Designing a minibinder against CheD

A cysteine, following a glycine and a serine in a loop, is the landmark of this site. The target is a probable bacterial chemoreceptor glutamine deamidase, CheD, and the binder is a 90-residue miniprotein.

Target sequence: MAQLICGVGDIVISNRPEDSIKTFALGSCVAVIFYAPELKIAGMAHVALPDSTVNVRKAEQKPGYFADTAISHLIRKLKGMGIKKNGQIWIKLAGGANMLDRNGQFSIGKRNVLAIRKHLWRFKLGAIAEDVGFNYSRTVSVCVNNGKIVITSPGRSPKVL

Starting binder: MIKKEFLELFEDEAKGLSEEDIEKIVKIAVTQISSYGHNIQIFDSIEEALKEIKKIKKEDPDAYFDISIFLKDQENNDFKDLLEYVKKLQ

Predicted structure:
């Protein structure tokens, strides 16, 4: 049983039923999780910032770091693995908390969630479930075998998304 | 004093935590995020984390920070996995 780690800016995809994909300490960052039930393919991106134009070189090195490049990269990889129709996948989001920003007006977490939704929509996709916002960190895992997503946070009971 | 400063800086982050929970904090992970990259540091105390955040804000006022808190009696593998990941980055 292998636990694959999806760190900041990483994109991790697995079609091995024994695998899980886990990312940590999602504050303002957002985990974008794709799952294809028929093919048992799970993908996760740990998105840190909304827009790759602020650093094109970083986006080339780590496409998962920015919302726009993370979404296009995940979709491209899934198509290469046999996904032909949007109906073959679902998408769930977790993270995007408002961290260390008392003004709240420029919350990077909110900007990340909005950017992810925007770029999913451009591909005619949308999340079917979200656990986003608020003010606490999240650790998120997805089981490749069944798509089960578990979220843990400090002082809170585990949640299935 | 340190507890008060923590609550003032992290008022929203602390809303779900009781005063007893705050006393159970054993580790704090601070992720610094910029357009150039990220850095993750793990602290044994709120005091150490606050000192580092204040220092970085002076050096880079535009840096974003994500905070993750780990409690003594919240058994899980999340901290162990994070620590292993951070060691690999170094």
């Amino acid at each position: 049983m292998a636990q694959l780690i999806c760190g900041v800016g990483d994109i991790v995809i697995s079609n091995r039923p024994e695998d899980s994909i886990k990312t940590f300490a999602l504050g303002s960052c957002v985990a974008v999780i794709f799952y294809a039930p028929e093919l048992k393919i799970a993908g996760m991106a740990h998105v840190a910032l909304p827009d790759s134009t602020v650093n094109v070189r970083k986006a080339e090195q780590k496409p998962g770091y920015f919302a726009d490049t993370a979404i296009s990269h995940l979709i491209r990889k899934l198509k290469g693995m046999g996904i032909k129709k949007n109906g073959q996948i679902w998408i769930k989001l977790a993270g995007g908390a408002n961290m260390l920003d008392r003004n709240g007006q420029f919350s990077i977490g909110k900007r990340n969630v909005l950017a992810i939704r925007k770029h999913l929509w451009r591909f005619k996709l949308g999340a079917i479930a979200e656990d986003v916002g608020f003010n606490y960190s999240r650790t998120v895992s997805v089981c490749v075998n069944n798509g089960k997503i578990v979220i843990t946070s400090p002082g809170r009971s585990p949640k299935v998304l | 004093m340190i507890k008060k400063e923590f609550l003032e800086l992290f008022e929203d982050e602390a809303k779900g935590l009781s005063e007893e929970d705050i006393e159970k904090i054993v580790k704090i992970a601070v992720t610094q995020i910029s357009s150039y990259g990220h850095n993750i540091q793990i602290f044994d105390s709120i005091e150490e984390a606050l000192k580092e955040i204040k220092k970085i804000k002076k050096e880079d006022p535009d840096a974003y920070f994500d905070i993750s808190i780990f409690l003594k009696d919240q058994e899980n593998n999340d901290f162990k996995d994070l620590l292993e990941y951070v060691k690999k980055l170094q």

Every structure and outcome here comes from computational prediction, with no binding measured. Each variant is compared with the parent sequence, the best design up to that point.

1. What does G37F/Q74D do, in the binder's second strand and a loop? Result: predicted affinity falls sharply. In the parent, Gly37 makes a backbone hydrogen bond to the target's Tyr65, and Gln74 bonds to the target backbone at Ser153 and Gly155. The variant cannot be placed reliably, so crowding by phenylalanine and the shorter reach of aspartate are only possible causes.

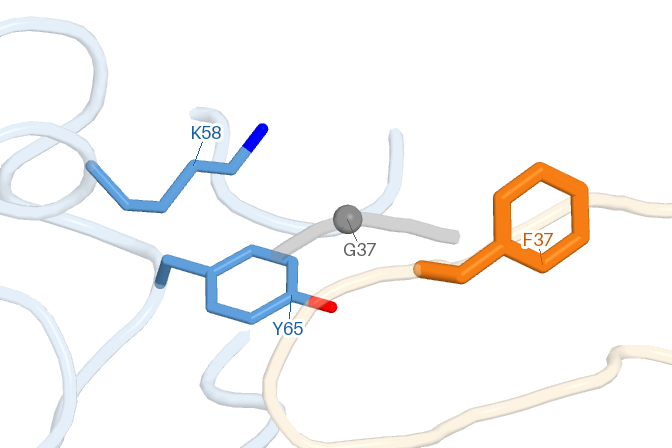
G37F overlaid on the parent's pose near target Lys58 and Tyr65, with the old side chain gray, the new orange and target residues blue. Throughout, dashed lines are the polar contacts of just the one model drawn; the discussion ignores those that don't recur across predictions.

2. How does E13Q/T31F/D66Y compare? Result: predicted affinity holds about level, and the parent stays. Asp66, in the third strand, hydrogen-bonds to the target's Gly27–Cys29 loop; tyrosine instead lies against that loop and bonds to the backbone of target Ala25. Phe31 meets the target's Val8 and Ala25, while Gln13 trades target Met99 and Leu100 for Asn135. Gains may offset losses.

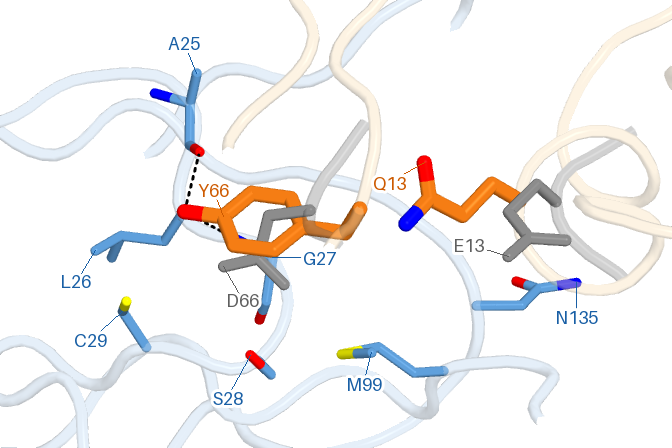
D66Y and E13Q with target Ala25 to Cys29, Met99 and Asn135.

3. What follows from L9Q/D66A? Result: predicted affinity falls. Position 9, in the first helix, only grazes the target's Leu100 either way. Ala66 has no polar side chain and gives up the aspartate's hydrogen bonds to the cysteine loop, the likelier cause.

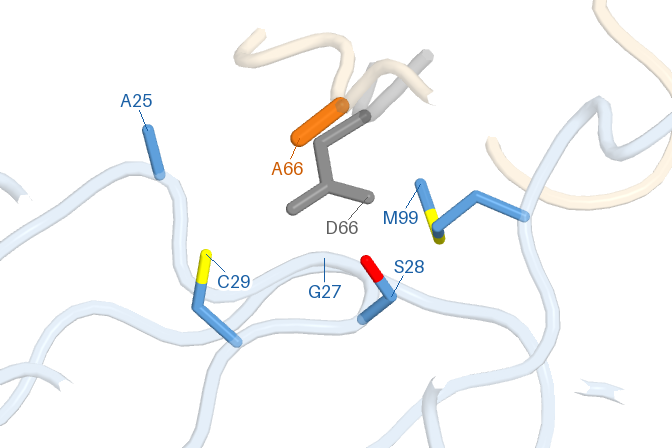
D66A with target Ala25, Gly27, Ser28 and Cys29.

4. And F10S/D66V/Q74L? Result: a steep fall in predicted affinity, with no trustworthy binding arrangement. The replacements remove the Phe10 ring that rests against the target's Leu100, along with the polar groups of Asp66 and Gln74. Their effects cannot be separated.

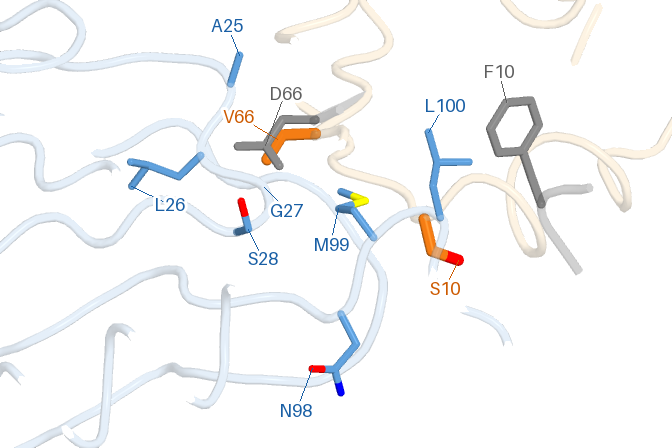
D66V and F10S overlaid on the parent's pose, near target Ala25 to Ser28 and Asn98 to Leu100.

5. Where does E13K/I69R/D78E lead? Result: predicted affinity falls far, and the binder's position becomes uncertain. In the parent, Glu13 touches the target's Met99, Ile69 meets its Pro154, and Asp78, in the last helix, forms a salt bridge with its Lys22. Glutamate keeps that charge, but its extra length, or either new positive charge, may fit poorly.

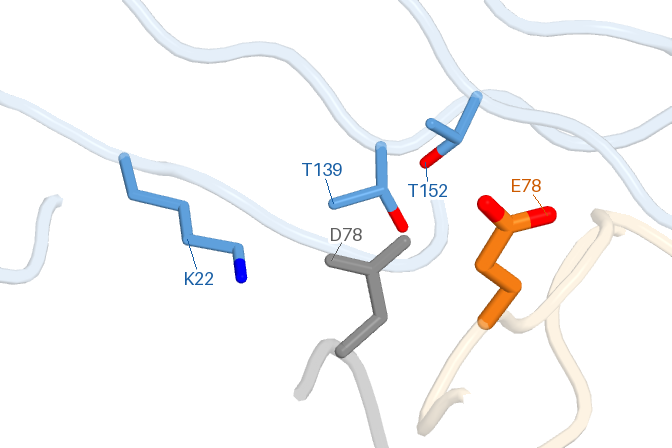
D78E overlaid on the parent's pose, with target Lys22, Thr139 and Thr152.

6. What comes of K57W/D66L/S68L? Result: predicted affinity falls heavily, leaving no dependable model of the complex. Lys57, in the fourth helix, has no lasting target contact. Leucine at 66 cannot supply side-chain hydrogen bonds, and at 68 it may be too bulky beside the target's Ala25.

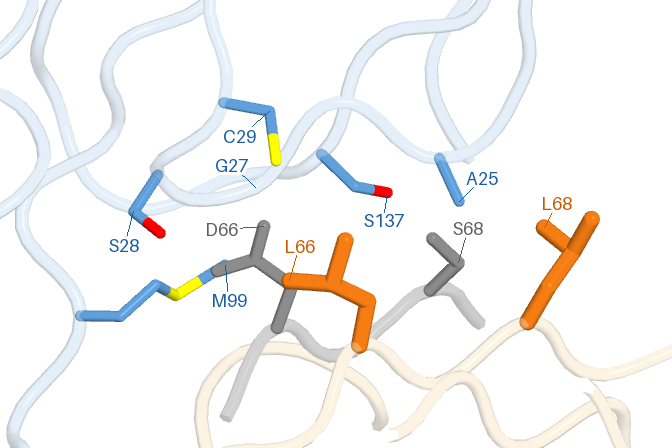
D66L and S68L with target Ala25, Gly27 to Cys29, Met99 and Ser137.

7. How does L9I/L82H fare? Result: predicted affinity rises, and this variant becomes the parent sequence. Ile9 lightly brushes the target's Leu100 and Arg102, and His82, in the last helix, lies against target Phe24 as leucine did. Elsewhere, binder Tyr64 and Asp66 reach target Phe106 and Met99, and binder Ser68 bonds to target Ser137, though other contacts lapse. A subtle reseating may explain the gain.

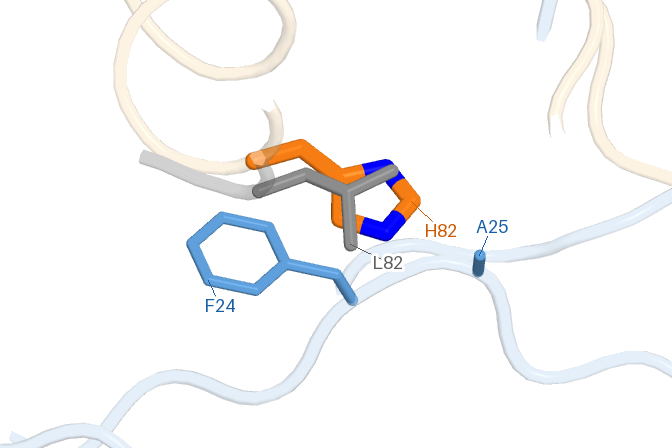
L82H beside target Phe24 and Ala25.

8. What about G16Q/F65Y/I67N? Result: predicted affinity falls. Gln16 only skims the target's Tyr136 and Arg156. In the third strand, Tyr65 loses the phenylalanine's light touch on target Met99 and Leu100, and Asn67 gives up the isoleucine's packing with Leu100. This greasy patch probably suits nonpolar partners better.

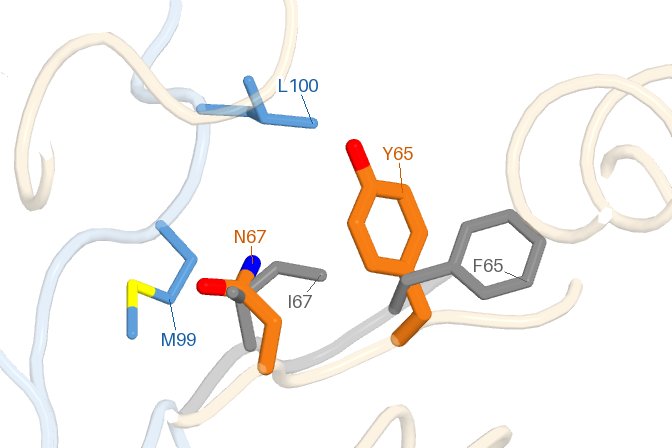
I67N and F65Y with target Met99 and Leu100.

9. What does D12N/G16A do in the second helix? Result: predicted affinity is essentially unchanged, so neither replacement is kept here. Asn12 hydrogen-bonds to the target's Asn98 and Asn135, and the Ala16 methyl settles against its Asn135 and Tyr136. Losses elsewhere, including binder Glu13's bond to target Leu100, may cancel these additions.

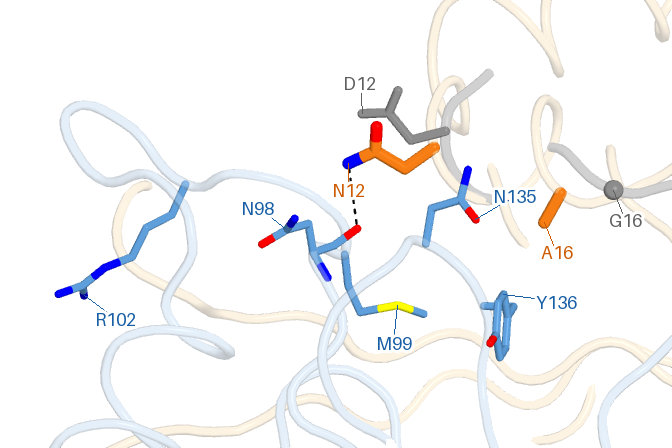
D12N and G16A with target Asn98, Met99, Arg102, Asn135 and Tyr136.

10. How does I33M/D66S turn out? Result: predicted affinity falls sharply. In the first strand, Ile33 sits against the target's Leu49, whereas methionine meets Cys29 instead. Ser66 bonds to the target backbone at Ala25 and Gly27 but loses Ser28. Polarity alone may not suffice at 66, though the methionine could also be responsible.

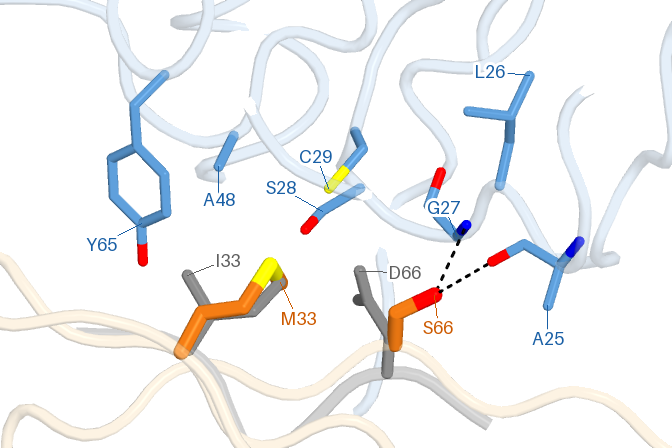
D66S and I33M with target Ala25 to Cys29, Ala48 and Tyr65.

11. What is the effect of A63M/I69L/D78K? Result: a large fall in predicted affinity, without a reliable docked structure. The parent's Ala63, in a loop, lies just within reach of target Phe106, and its Ile69 contacts target Pro154. Lys78 would face the target's Lys22, plausibly turning attraction into repulsion.

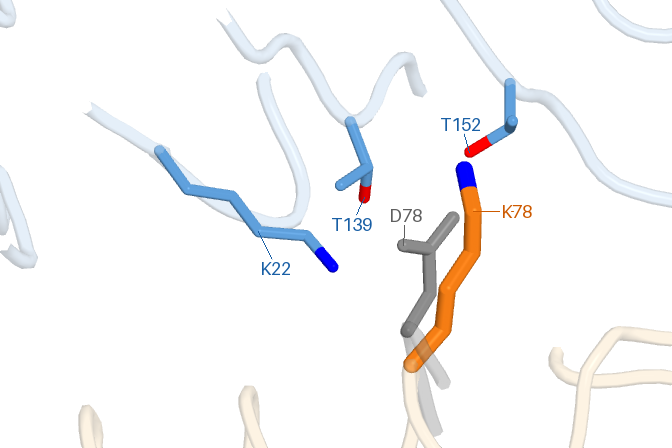
D78K overlaid on the parent's pose, with target Lys22, Thr139 and Thr152.

12. And E8Q/H38Y/F65W? Result: predicted affinity falls. Gln8 loses a backbone hydrogen bond to the target's Arg102, while Tyr38 keeps the histidine's contact with target Val8. Trp65 only brushes target Met99, so the larger ring seems to add no useful packing.

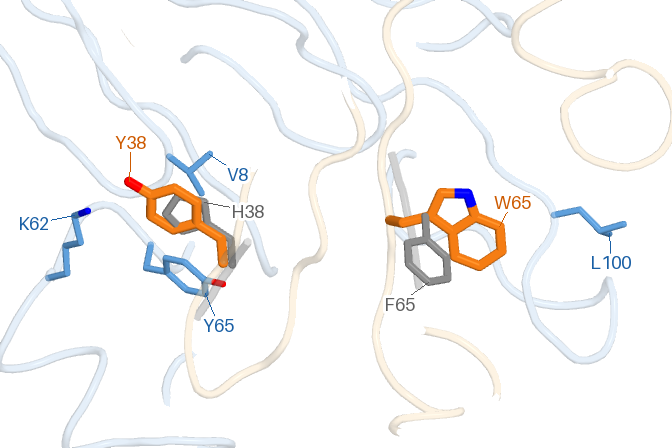
H38Y and F65W with target Val8, Lys62, Tyr65 and Leu100.

13. What happens with L7Y/E11R/E13T, in the first two helices? Result: predicted affinity scarcely moves, and the parent stands. Tyr7 has no steady contact, Arg11 forfeits the glutamate's salt bridge with target Arg102, and Thr13 loosens the contact with target Met99. These interactions may be dispensable, or offset as binder Phe65 regains target Leu100 and binder Asp66 bonds to target Cys29.

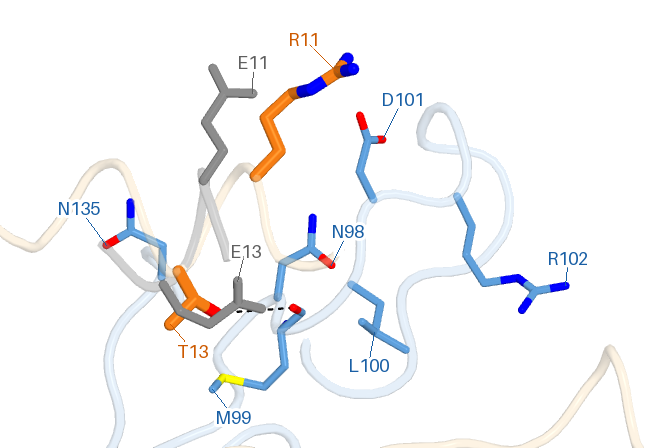
E13T and E11R with target Asn98 to Arg102 and Asn135.

14. How does S68A/F70Y perform in the third strand? Result: predicted affinity rises, and both replacements join the parent sequence. Ala68 still touches the target's Ala25 but loses the serine's bond to target Ser137. Tyr70 comes lightly against target Phe24, Ala25 and Thr139, where phenylalanine had no steady contact. These small shifts do not clearly explain the gain.

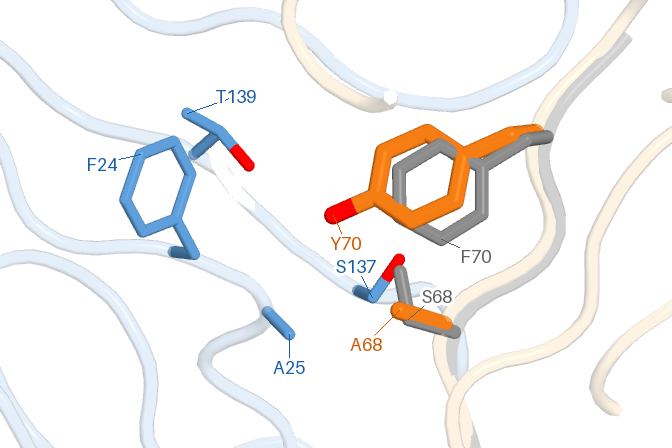
S68A and F70Y with target Phe24, Ala25, Ser137 and Thr139.

15. What does D12N/G16A/I69V do? Result: predicted affinity rises, making this the new parent. Asn12 and Ala16 engage the target's Asn98, Asn135 and Tyr136 much as in variant 9. Val69 keeps the contact with target Pro154, and binder Leu71 now joins it. The smaller valine may let the strand settle closer, but the parent has also changed since variant 9, so valine cannot take sole credit.

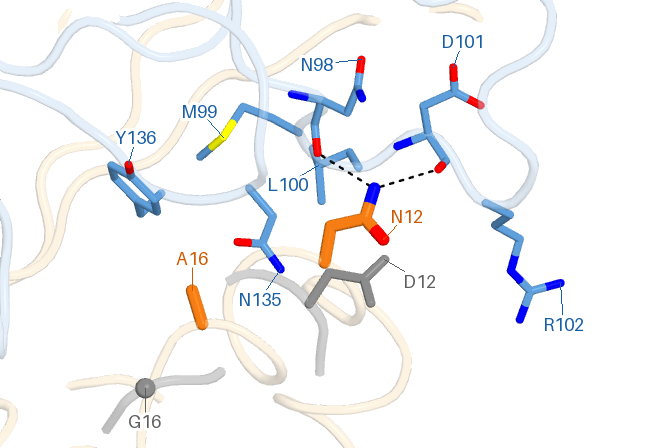
D12N and G16A with target Asn98 to Arg102, Asn135 and Tyr136.

16. What results from D21Q/D81E/Y85V? Result: predicted affinity falls steeply, and no convincing complex emerges. The parent's Asp21 only grazes target Gly155, but its Asp81 engages target Gln3, Lys22 and Phe24, and its Tyr85 covers target Ile5, Gly7 and Phe24. Lengthening the acid or removing the ring could unseat the last helix.

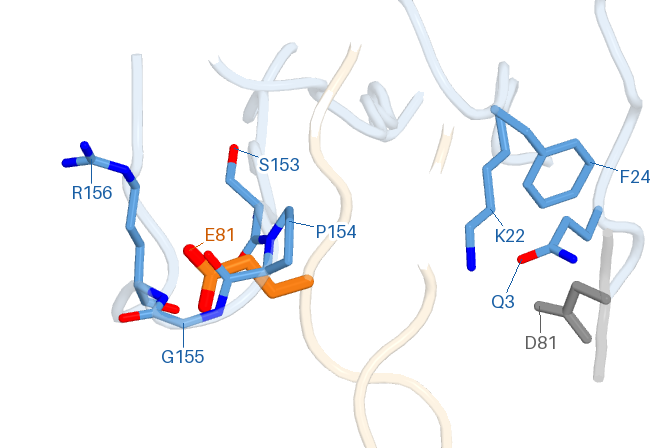
D81E overlaid on the parent's pose, with target Gln3, Lys22, Phe24 and Ser153 to Arg156.

The best design overall is variant 15, carrying L9I/D12N/G16A/S68A/I69V/F70Y/L82H. Its interface is modelled with confidence, and its predicted affinity is far above that of the starting binder.

Final binder: MIKKEFLEIFENEAKALSEEDIEKIVKIAVTQISSYGHNIQIFDSIEEALKEIKKIKKEDPDAYFDIAVYLKDQENNDFKDHLEYVKKLQ

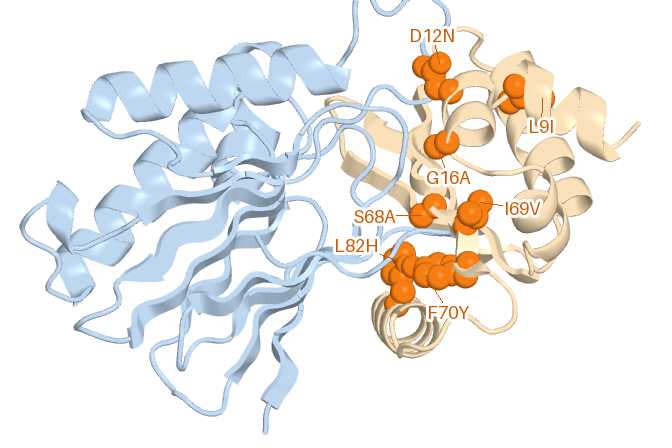
The final complex, with the target pale blue, the binder pale orange and side chains that differ from the start as orange spheres.

What does this target want? Every variant combines replacements, so preferences at single positions are inferences. The predictions favor a binder side chain at 66 that reaches into the target's cysteine loop and hydrogen-bonds there: aspartate, with tyrosine tolerated in one combination. They favor aspartates at 78 and 81 facing target Lys22, and rings at 82 and 85 against target Phe24.

Nonpolar binder residues suit the rest: Phe10, Phe65 and Ile67 near target Leu100, Ile33 against target Leu49, and compact Ala68 and Val69 beside target Ala25 and Pro154. Binder Asn12 and Ala16 fit near target Asn135, and Gly37 and Gln74 are best retained. The predictions discourage alanine, serine, valine or leucine at 66, lysine at 78, longer acids at 78 or 81, and extra bulk at 37, 65 or 68.